# A nanobody against the HP domain of actin-binding LIM protein 3

Our target is the HP domain of human actin-binding LIM protein 3: MREYKIYPYELLLVTTRGRNRLPKDVDRTRLERHLSQEEFYQVFGMTISEFDRLALWKRNELKKQARLF

Our starting binder is a nanobody of 124 residues: QWQLVESGGGLVQAGGSLRLSCTASGRIDSSASTGWYRQTAGNEREWVAYIITGGSLVYADSVKGRFTISRDNAKNTVYLQMNSLKPEDTAVYYCAAFSVRRVSPGTLEFSESWGQGTPVTVSS

Computed backbone of the complex, before any changes:
């Protein structure tokens, strides 16, 4: 069973600093799961339930736009 | 954009305590994450503790159980209570505030503000 520790958006960004900067206890394939409910909504404009109903290609597009891919 | 001012740094013996304060020029609310970083000479700044948007708290492993972050919204102030200090906690401590929001489909706006830093020295 996976628990997702909540981190602020700026610690989850996959940016110029590379993946070595991510906290070691994050799931790198599901960075968006480490957002609080409030930040998730601010970043994606929808709830996690609504996000999970999207097709995989759309979820991946949104994650790339948010630099969480 | 917030202007952030830190205070409370100084010299303390190992095992001692300090409380850092960070006062903002504008209201820090639940739409922003606020936190503390520290930097030693010749190294990059490293995160220490955050109050995440929504109120959740997170700490770096090196300070967990010794440091406590908190917020007083009436005073626009974020605190870092540092207990059981060690010489390796010696650094310049910086307050920071960040926000992210979707401003249109496909466009995110990210803002960051930093304080000037307050030096902390922990003697053995």
């Amino acid at each position: 069973m996976r628990e997702y520790k909540i981190y602020p958006y700026e610690l989850l960004l996959v940016t110029t600093r590379g993946r070595n900067r991510l906290p070691k206890d994050v799931d790198r394939t599901r960075l968006e799961r480490h957002l609080s409910q409030e930040e998730f909504y601010q970043v994606f404009g929808m709830t996690i339930s609504e996000f999970d109903r999207l097709a995989l290609w759309k979820r991946n597009e949104l994650k790339k736009q948010a630099r969480l891919f | 954009q917030w202007q952030l001012v830190e205070s409370g740094g100084g010299l303390v013996q190992a095992g001692g305590s300090l409380r850092l304060s960070c006062t903002a020029s504008g209201r820090i609310d639940s739409s922003a994450s606020t936190g503390w970083y520290r930097q030693t000479a010749g190294n990059e700044r490293e995160w220490v503790a955050y109050i995440i948007t929504g109120g959740s708290l997170v700490y770096a492993d090196s300070v967990k159980g010794r440091f406590t972050i908190s917020r007083d919204n009436a005073k626009n102030t974020v605190y870092l209570q540092m207990n059981s200090l060690k010489p390796e906690d010696t650094a310049v401590y910086y307050c920071a505030a960040f926000s992210v929001r979707r401003v249109s489909p496909g466009t995110l706006e990210f803002s960051e503000s930093w304080g000037q830093g307050t030096p902390v020295t922990v003697s053995s």

We number each chain sequentially, without an antibody scheme. Every structure and every change in binding here is computed, and none is confirmed by measurement.

Let's begin with the site. The target's stretch from Ile6 to Leu11 runs from a loop into a helix, meeting the binder's CDR2 and CDR3 loops and its framework residues Trp47 and Val58. Nearby, target Ser36 leads into a helix carrying Glu38, Glu39, Gln42 and Val43. CDR2 lies at one end of that helix and CDR3 at the other, reaching on to target Ala66. Each mutant is made from the best design so far, which we call the baseline, and is compared with it.

## The CDR2 and CDR3 contacts

We start with Ile52Phe/Arg102Trp. Judged against the baseline, its predicted hold on the target is neither firmer nor looser. In CDR2, the larger Phe52 keeps isoleucine's contacts with target Ile6, Tyr7 and Pro8, and also reaches Ser36 and Glu39. In CDR3, Arg102 has a backbone hydrogen bond with target Gln42 and rests on Phe44, whereas tryptophan only grazes the surface. A gain may be cancelling a loss, but we cannot separate them. We keep neither substitution.

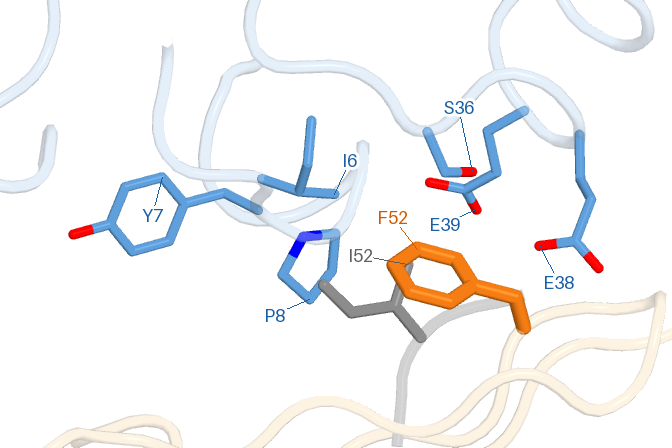
Ile52Phe, with the old side chain gray, the new one orange, and target residues including Ile6, Tyr7 and Pro8 blue. Only one of the repeated predictions is pictured each time, with dashes for its possible hydrogen bonds; the text counts only contacts that most of the models share.

With Phe110Tyr, in CDR3, binding is expected to increase relative to the baseline. Either ring lies against target Tyr9 and Glu10, and the added hydroxyl shows no hydrogen bond of its own. Elsewhere, binder Ser33 and Arg102 gain hydrogen bonds to target Glu39 and Gln65 respectively, while binder Tyr50 loses its packing against target Glu10. The benefit may therefore be indirect. This mutant becomes the baseline.

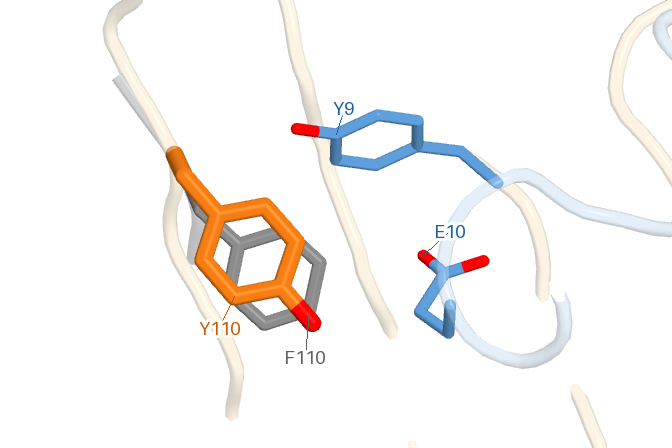
Phe110Tyr beside target Tyr9 and Glu10.

After Thr53Pro, in CDR2, the binder is predicted to hold on far more loosely than the baseline does. Thr53 sits against target Glu39 and hydrogen-bonds through its backbone to target Ser36. The mutant cannot be placed reliably on the target, so we can only infer a cause: proline lacks an amide hydrogen and restricts the backbone, and either could disrupt this arrangement. Threonine stays.

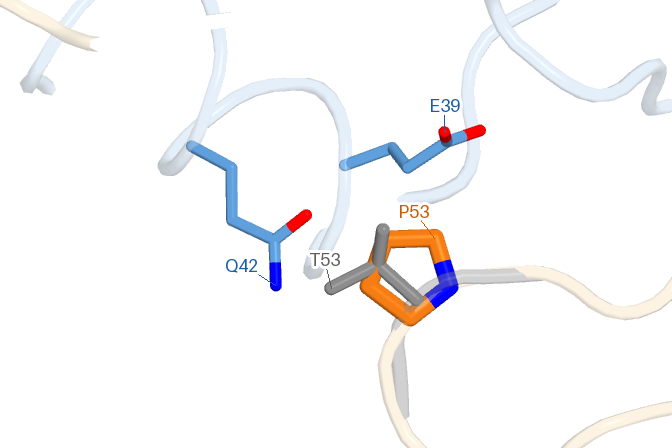
Thr53Pro near target Glu39 and Gln42, with the old binder laid onto the new pose.

## CDR1 and the middle of the site

The sequence containing Ser31Thr is modelled to bind with essentially unchanged tightness. This CDR1 residue keeps its backbone hydrogen bond to target Gln42, and threonine, larger by a methyl group, also leans on that glutamine. A few contacts form elsewhere, while a salt bridge from binder Asp61 to target Lys24 disappears. With no net gain, we keep serine.

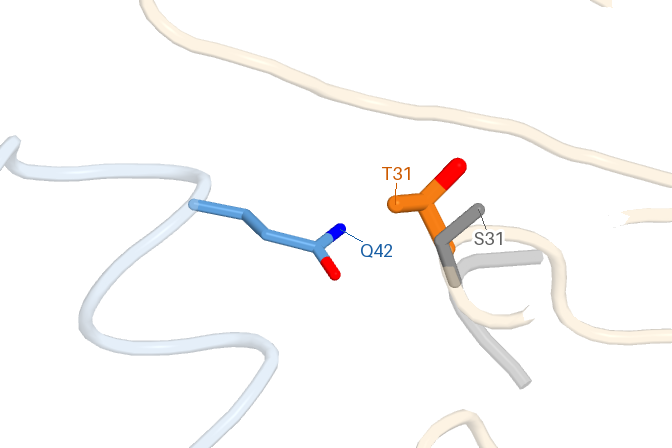
Ser31Thr next to target Gln42.

Now take Ile52Leu, whose computed hold is looser than the baseline's. Isoleucine spans target Ile6, Tyr7 and Pro8, but leucine retains only Pro8, and binder Ser31 and Ser33 lose their hydrogen bonds to the target. The two side chains are the same size and branch at different carbons, which suggests that shape matters on this nonpolar patch. Ile52 remains.

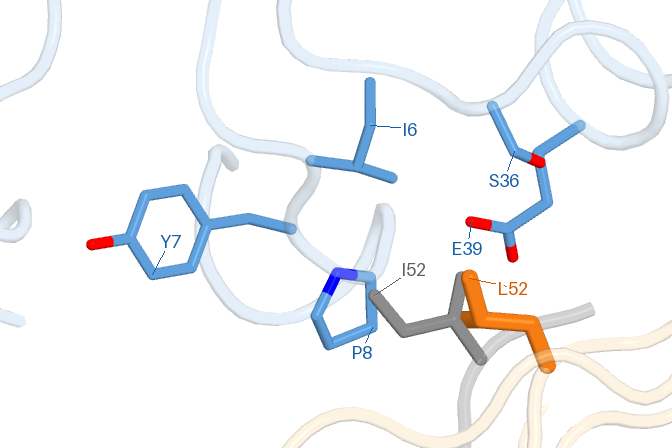
Ile52Leu among target Ile6, Tyr7, Pro8, Ser36 and Glu39.

With Val100Asn, in CDR3, we expect binding to decrease relative to the baseline. Valine nestles against target Tyr9, Glu39 and Val43. Asparagine keeps the Tyr9 contact and the backbone hydrogen bond to target Gln42, but trades the other packing for a hydrogen bond to target Glu10. An amide must shed water to enter an interface, and the new bond probably fails to repay that cost. We stay with valine.

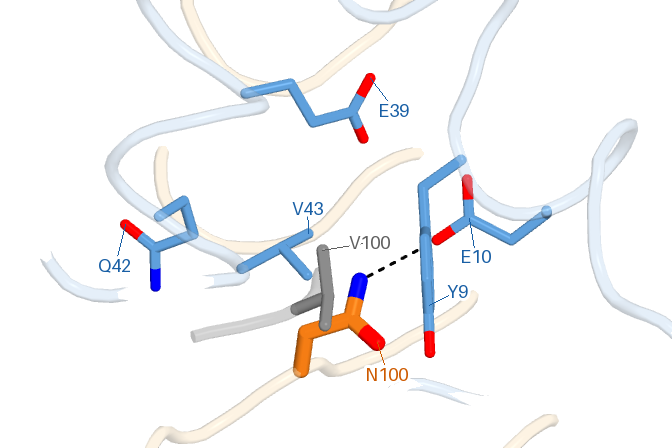
Val100Asn with target Tyr9, Glu10, Glu39, Gln42 and Val43.

After Thr53Val/Gly106Thr, the binder is predicted to grip far more tightly than the baseline does. Val53 replaces threonine's hydroxyl with a methyl, preserves the backbone bond to target Ser36, and extends its packing from target Glu39 to Glu38 as well. Remember that glutamate has a hydrocarbon stem, which can suit a nonpolar neighbour. In CDR3, Thr106 just brushes target Gln65, where glycine has no lasting contact. This mutant alone cannot divide the credit, and both substitutions enter the baseline.

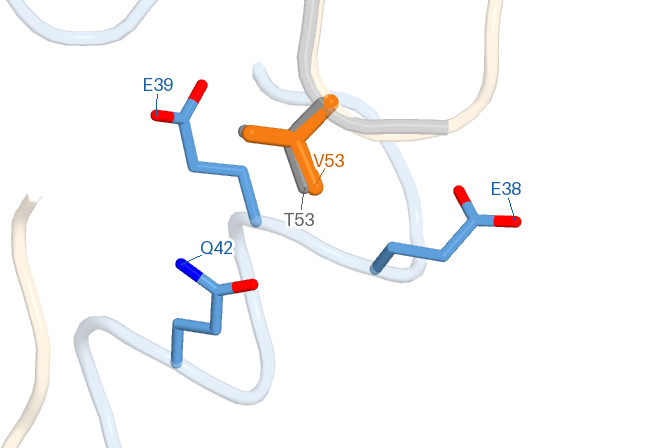
Thr53Val beside target Glu38, Glu39 and Gln42.

The sequence containing Phe98Arg/Val100His is computed to bind far more loosely. In the baseline's CDR3, Phe98 lies against target Glu10, and Val100 against target Tyr9, Glu39 and Val43. The mutant has no trustworthy bound structure to inspect. Putting polar side chains in place of both hydrophobic ones plausibly spoils the packing, even with acidic partners nearby, but we cannot blame either alone. Both are dropped.

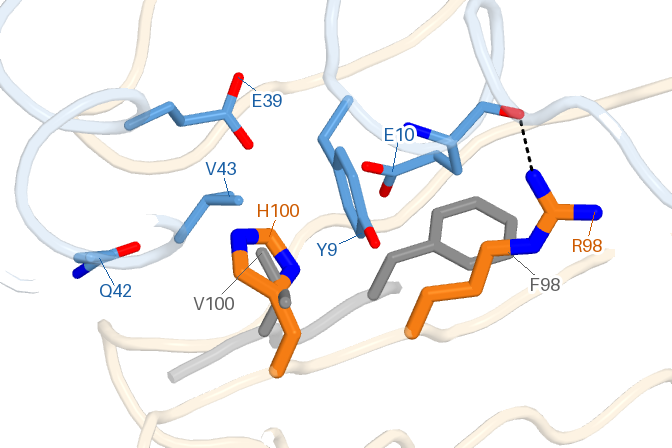
Phe98Arg/Val100His with target Tyr9, Glu10, Glu39, Gln42 and Val43.

Ile52Leu comes up on the current baseline, and its predicted hold is looser. Once more, leucine keeps target Pro8 and lets go of Ile6 and Tyr7. This time, despite some gains elsewhere, binder Val53 also loses its bond to target Ser36, and binder Val58 leaves target Tyr7. The altered shape seems to unsettle its neighbours, and we retain isoleucine.

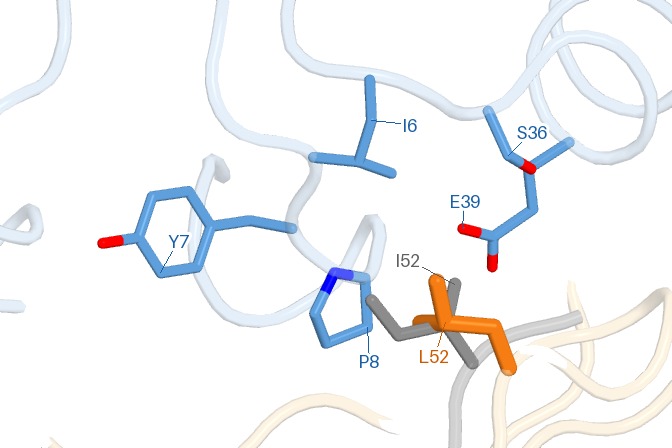
Ile52Leu facing target Ile6, Tyr7 and Pro8.

## Around the rim of the interface

With Ser99Tyr, binding is expected to stay level with the baseline. Although this CDR3 position lies between the binder's contact residues Phe98 and Val100, neither serine nor tyrosine steadily touches the target. The ring apparently finds nothing to engage, and we leave it behind.

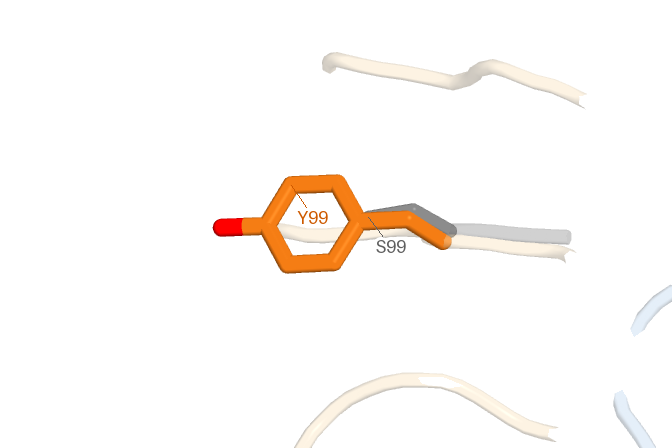
Ser99Tyr, with no target residue close enough to be drawn.

After Leu108Trp, in CDR3, the modelled binder holds on about as tightly as the baseline does. Leucine touches target Val43 and Ala66. Tryptophan keeps Ala66, reaches target Gln65 and hydrogen-bonds to the backbone of Val43. Meanwhile, binder Arg102 shifts its own hydrogen bond from that backbone to target Phe44. This looks like an even exchange, so leucine stays.

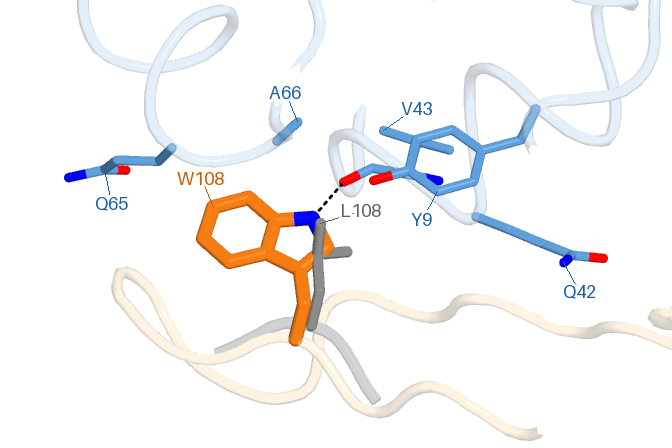
Leu108Trp near target Val43, Gln65 and Ala66.

Made on this baseline, the sequence containing Ser31Thr is predicted to bind with much the same tightness. The backbone bond to target Gln42 persists, and threonine again adds packing there. That extra touch seems to be worth little, and the baseline stands.

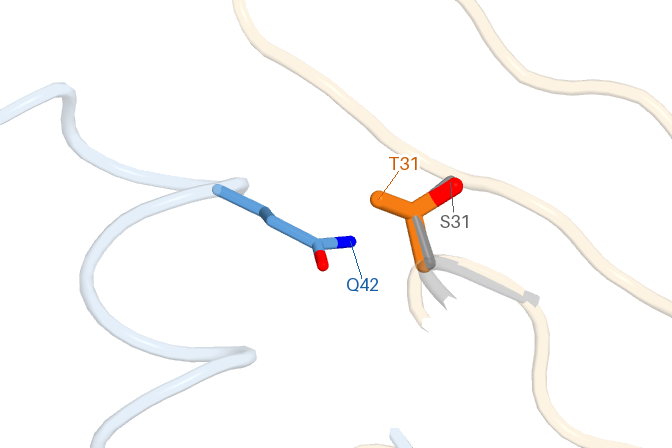
Ser31Thr alongside target Gln42.

Next is Ser99Arg. Judged against the baseline, its computed hold is slightly firmer. Arginine, like serine, makes no persistent contact with the target, so the contacts do not explain the result. Longer-range attraction to the site's glutamates is possible, though that is conjecture. Arg99 joins the baseline.

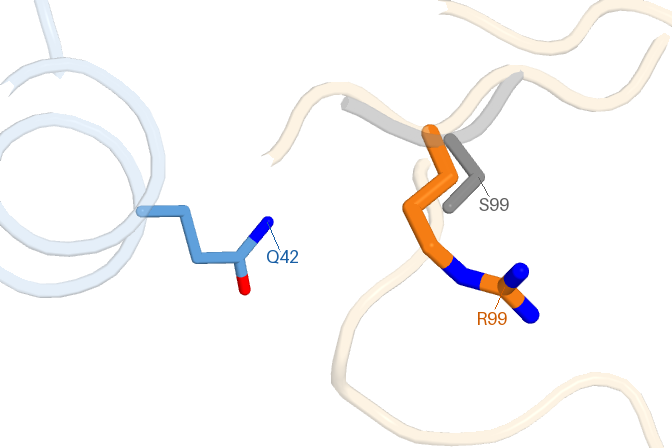
Ser99Arg with target Gln42.

## The loops over the target's helices

With Tyr110Phe, binding is expected to remain level with the baseline. Tyrosine here touches target Tyr9, while phenylalanine touches Glu10 too, and the salt bridge from binder Glu44 to target Arg21 is lost. Since undoing our earlier substitution has no clear cost, the hydroxyl's advantage may depend on the surrounding sequence. We carry on with tyrosine.

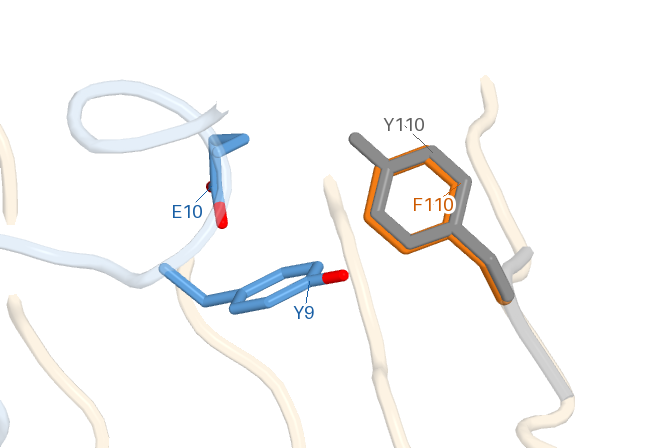
Tyr110Phe against target Tyr9 and Glu10.

After Val53Thr, the binder is predicted to hold on more loosely than the baseline does. The backbone bond to target Ser36 survives, but the packing against target Glu38 and Glu39 goes. Because binder Thr106 is still present, this mutant isolates position 53. Valine contributes in its own right, probably through that nonpolar contact, and we keep it.

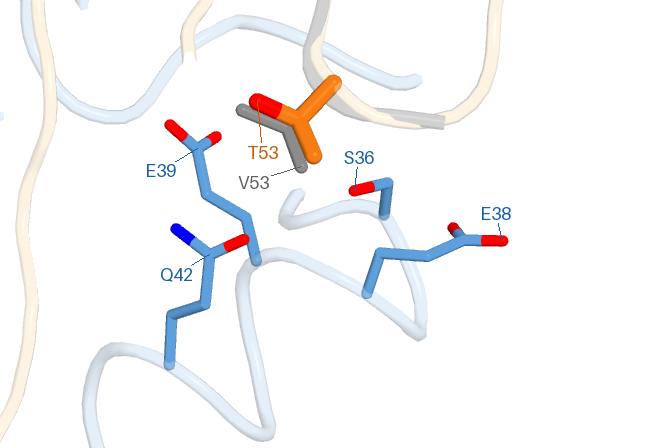
Val53Thr beside target Ser36, Glu38, Glu39 and Gln42.

The sequence containing Thr34Val, in CDR1, is modelled to bind with about the same tightness. Neither residue has a stable target contact, although binder Ile52 slips off target Tyr7. Compare position 53: exchanging hydroxyl for methyl seems to help where there is a surface to meet it. Thr34 remains.

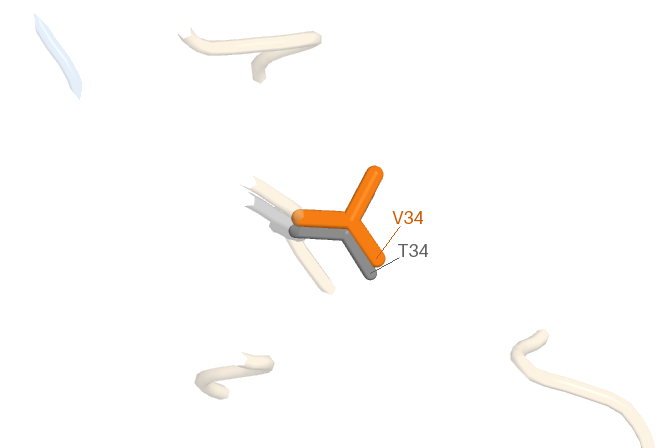
Thr34Val, with no target residue near enough to show.

For Val100Tyr, the predicted hold is neither firmer nor looser than the baseline's. Tyrosine keeps target Tyr9 but gives up Glu39, Val43 and the backbone bond to Gln42. New contacts elsewhere, including a backbone hydrogen bond from binder Arg45 to target Arg21, may compensate. A large ring appears tolerable here, but valine stays.

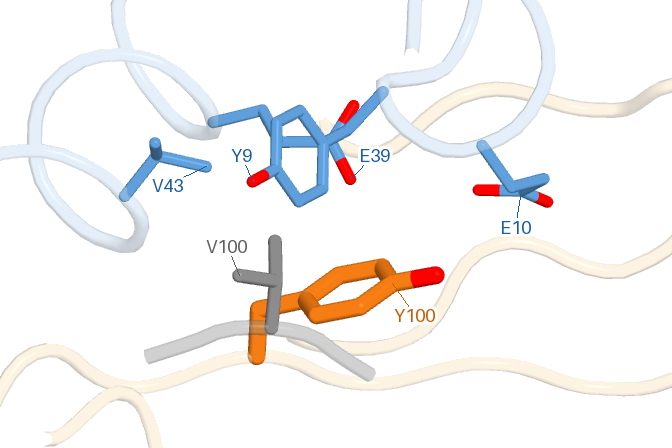
Val100Tyr among target Tyr9, Glu10, Glu39 and Val43.

With Ile52Leu/Val100Ile, binding is expected to decrease relative to the baseline. Both positions keep their target partners, so their own contacts offer no explanation. Elsewhere, binder Val58 and Arg102 lose their packing against target Tyr7 and Phe44 respectively. Leucine's earlier results make it the likelier cause, but Val100Ile is untested alone. We adopt neither.

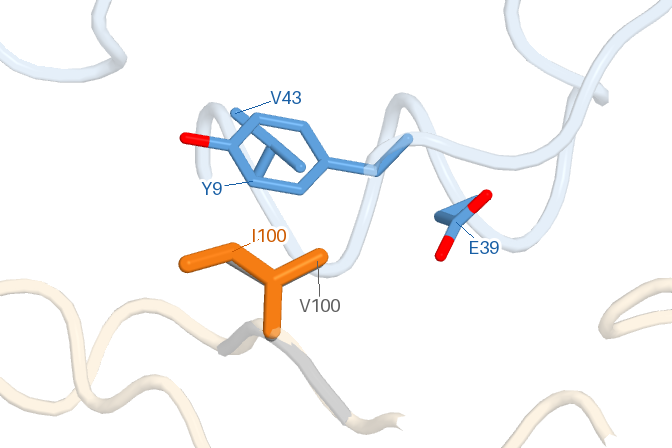
Val100Ile beside target Tyr9, Glu39 and Val43.

## The whole interface

The best design overall carries Thr53Val/Ser99Arg/Gly106Thr/Phe110Tyr: QWQLVESGGGLVQAGGSLRLSCTASGRIDSSASTGWYRQTAGNEREWVAYIIVGGSLVYADSVKGRFTISRDNAKNTVYLQMNSLKPEDTAVYYCAAFRVRRVSPTTLEYSESWGQGTPVTVSS

It is predicted to bind far more tightly than the starting nanobody, and confidence in its modelled interface is moderate.

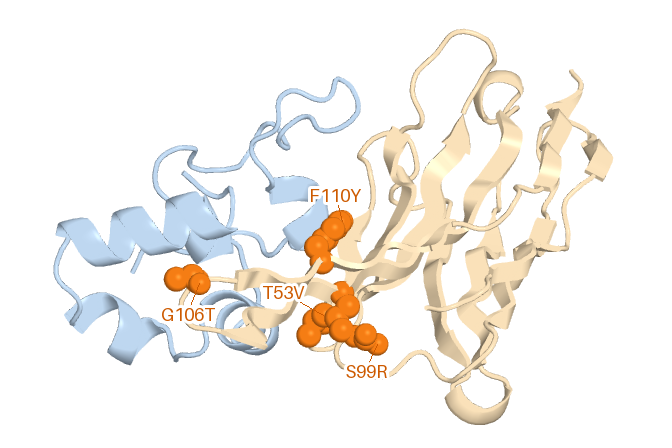
The final complex, with the target pale blue, the binder pale orange, and side chains that differ from the start as orange spheres.

So what does this target want from a binder? In CDR2, the predictions favor compact, beta-branched, nonpolar side chains: isoleucine at 52 against target Ile6, Tyr7 and Pro8, and valine at 53 against target Glu38 and Glu39, with its backbone bonded to target Ser36.

In CDR3, they favor keeping Phe98 against target Glu10 and a hydrophobic or aromatic residue at 100 against target Tyr9. Binder position 108 accepts leucine or tryptophan, and at 110 tyrosine matches or betters phenylalanine. Binder Arg99 brings a slight, unexplained gain, while the separate value of Thr106 is unknown.

The binder's Trp47, Tyr50 and Val58 supply further packing, its Glu44 pairs with target Arg21, and its backbone at 31, 100 and 102 bonds to target Gln42, though these mutants do not establish how much each contributes.

Finally, the predictions favor avoiding leucine at 52, proline or a return to threonine at 53, asparagine at 100, and the pairing of Arg98 with His100. They give little reason to add bulk for its own sake, since the larger aromatic substitutions leave predicted binding about where it is.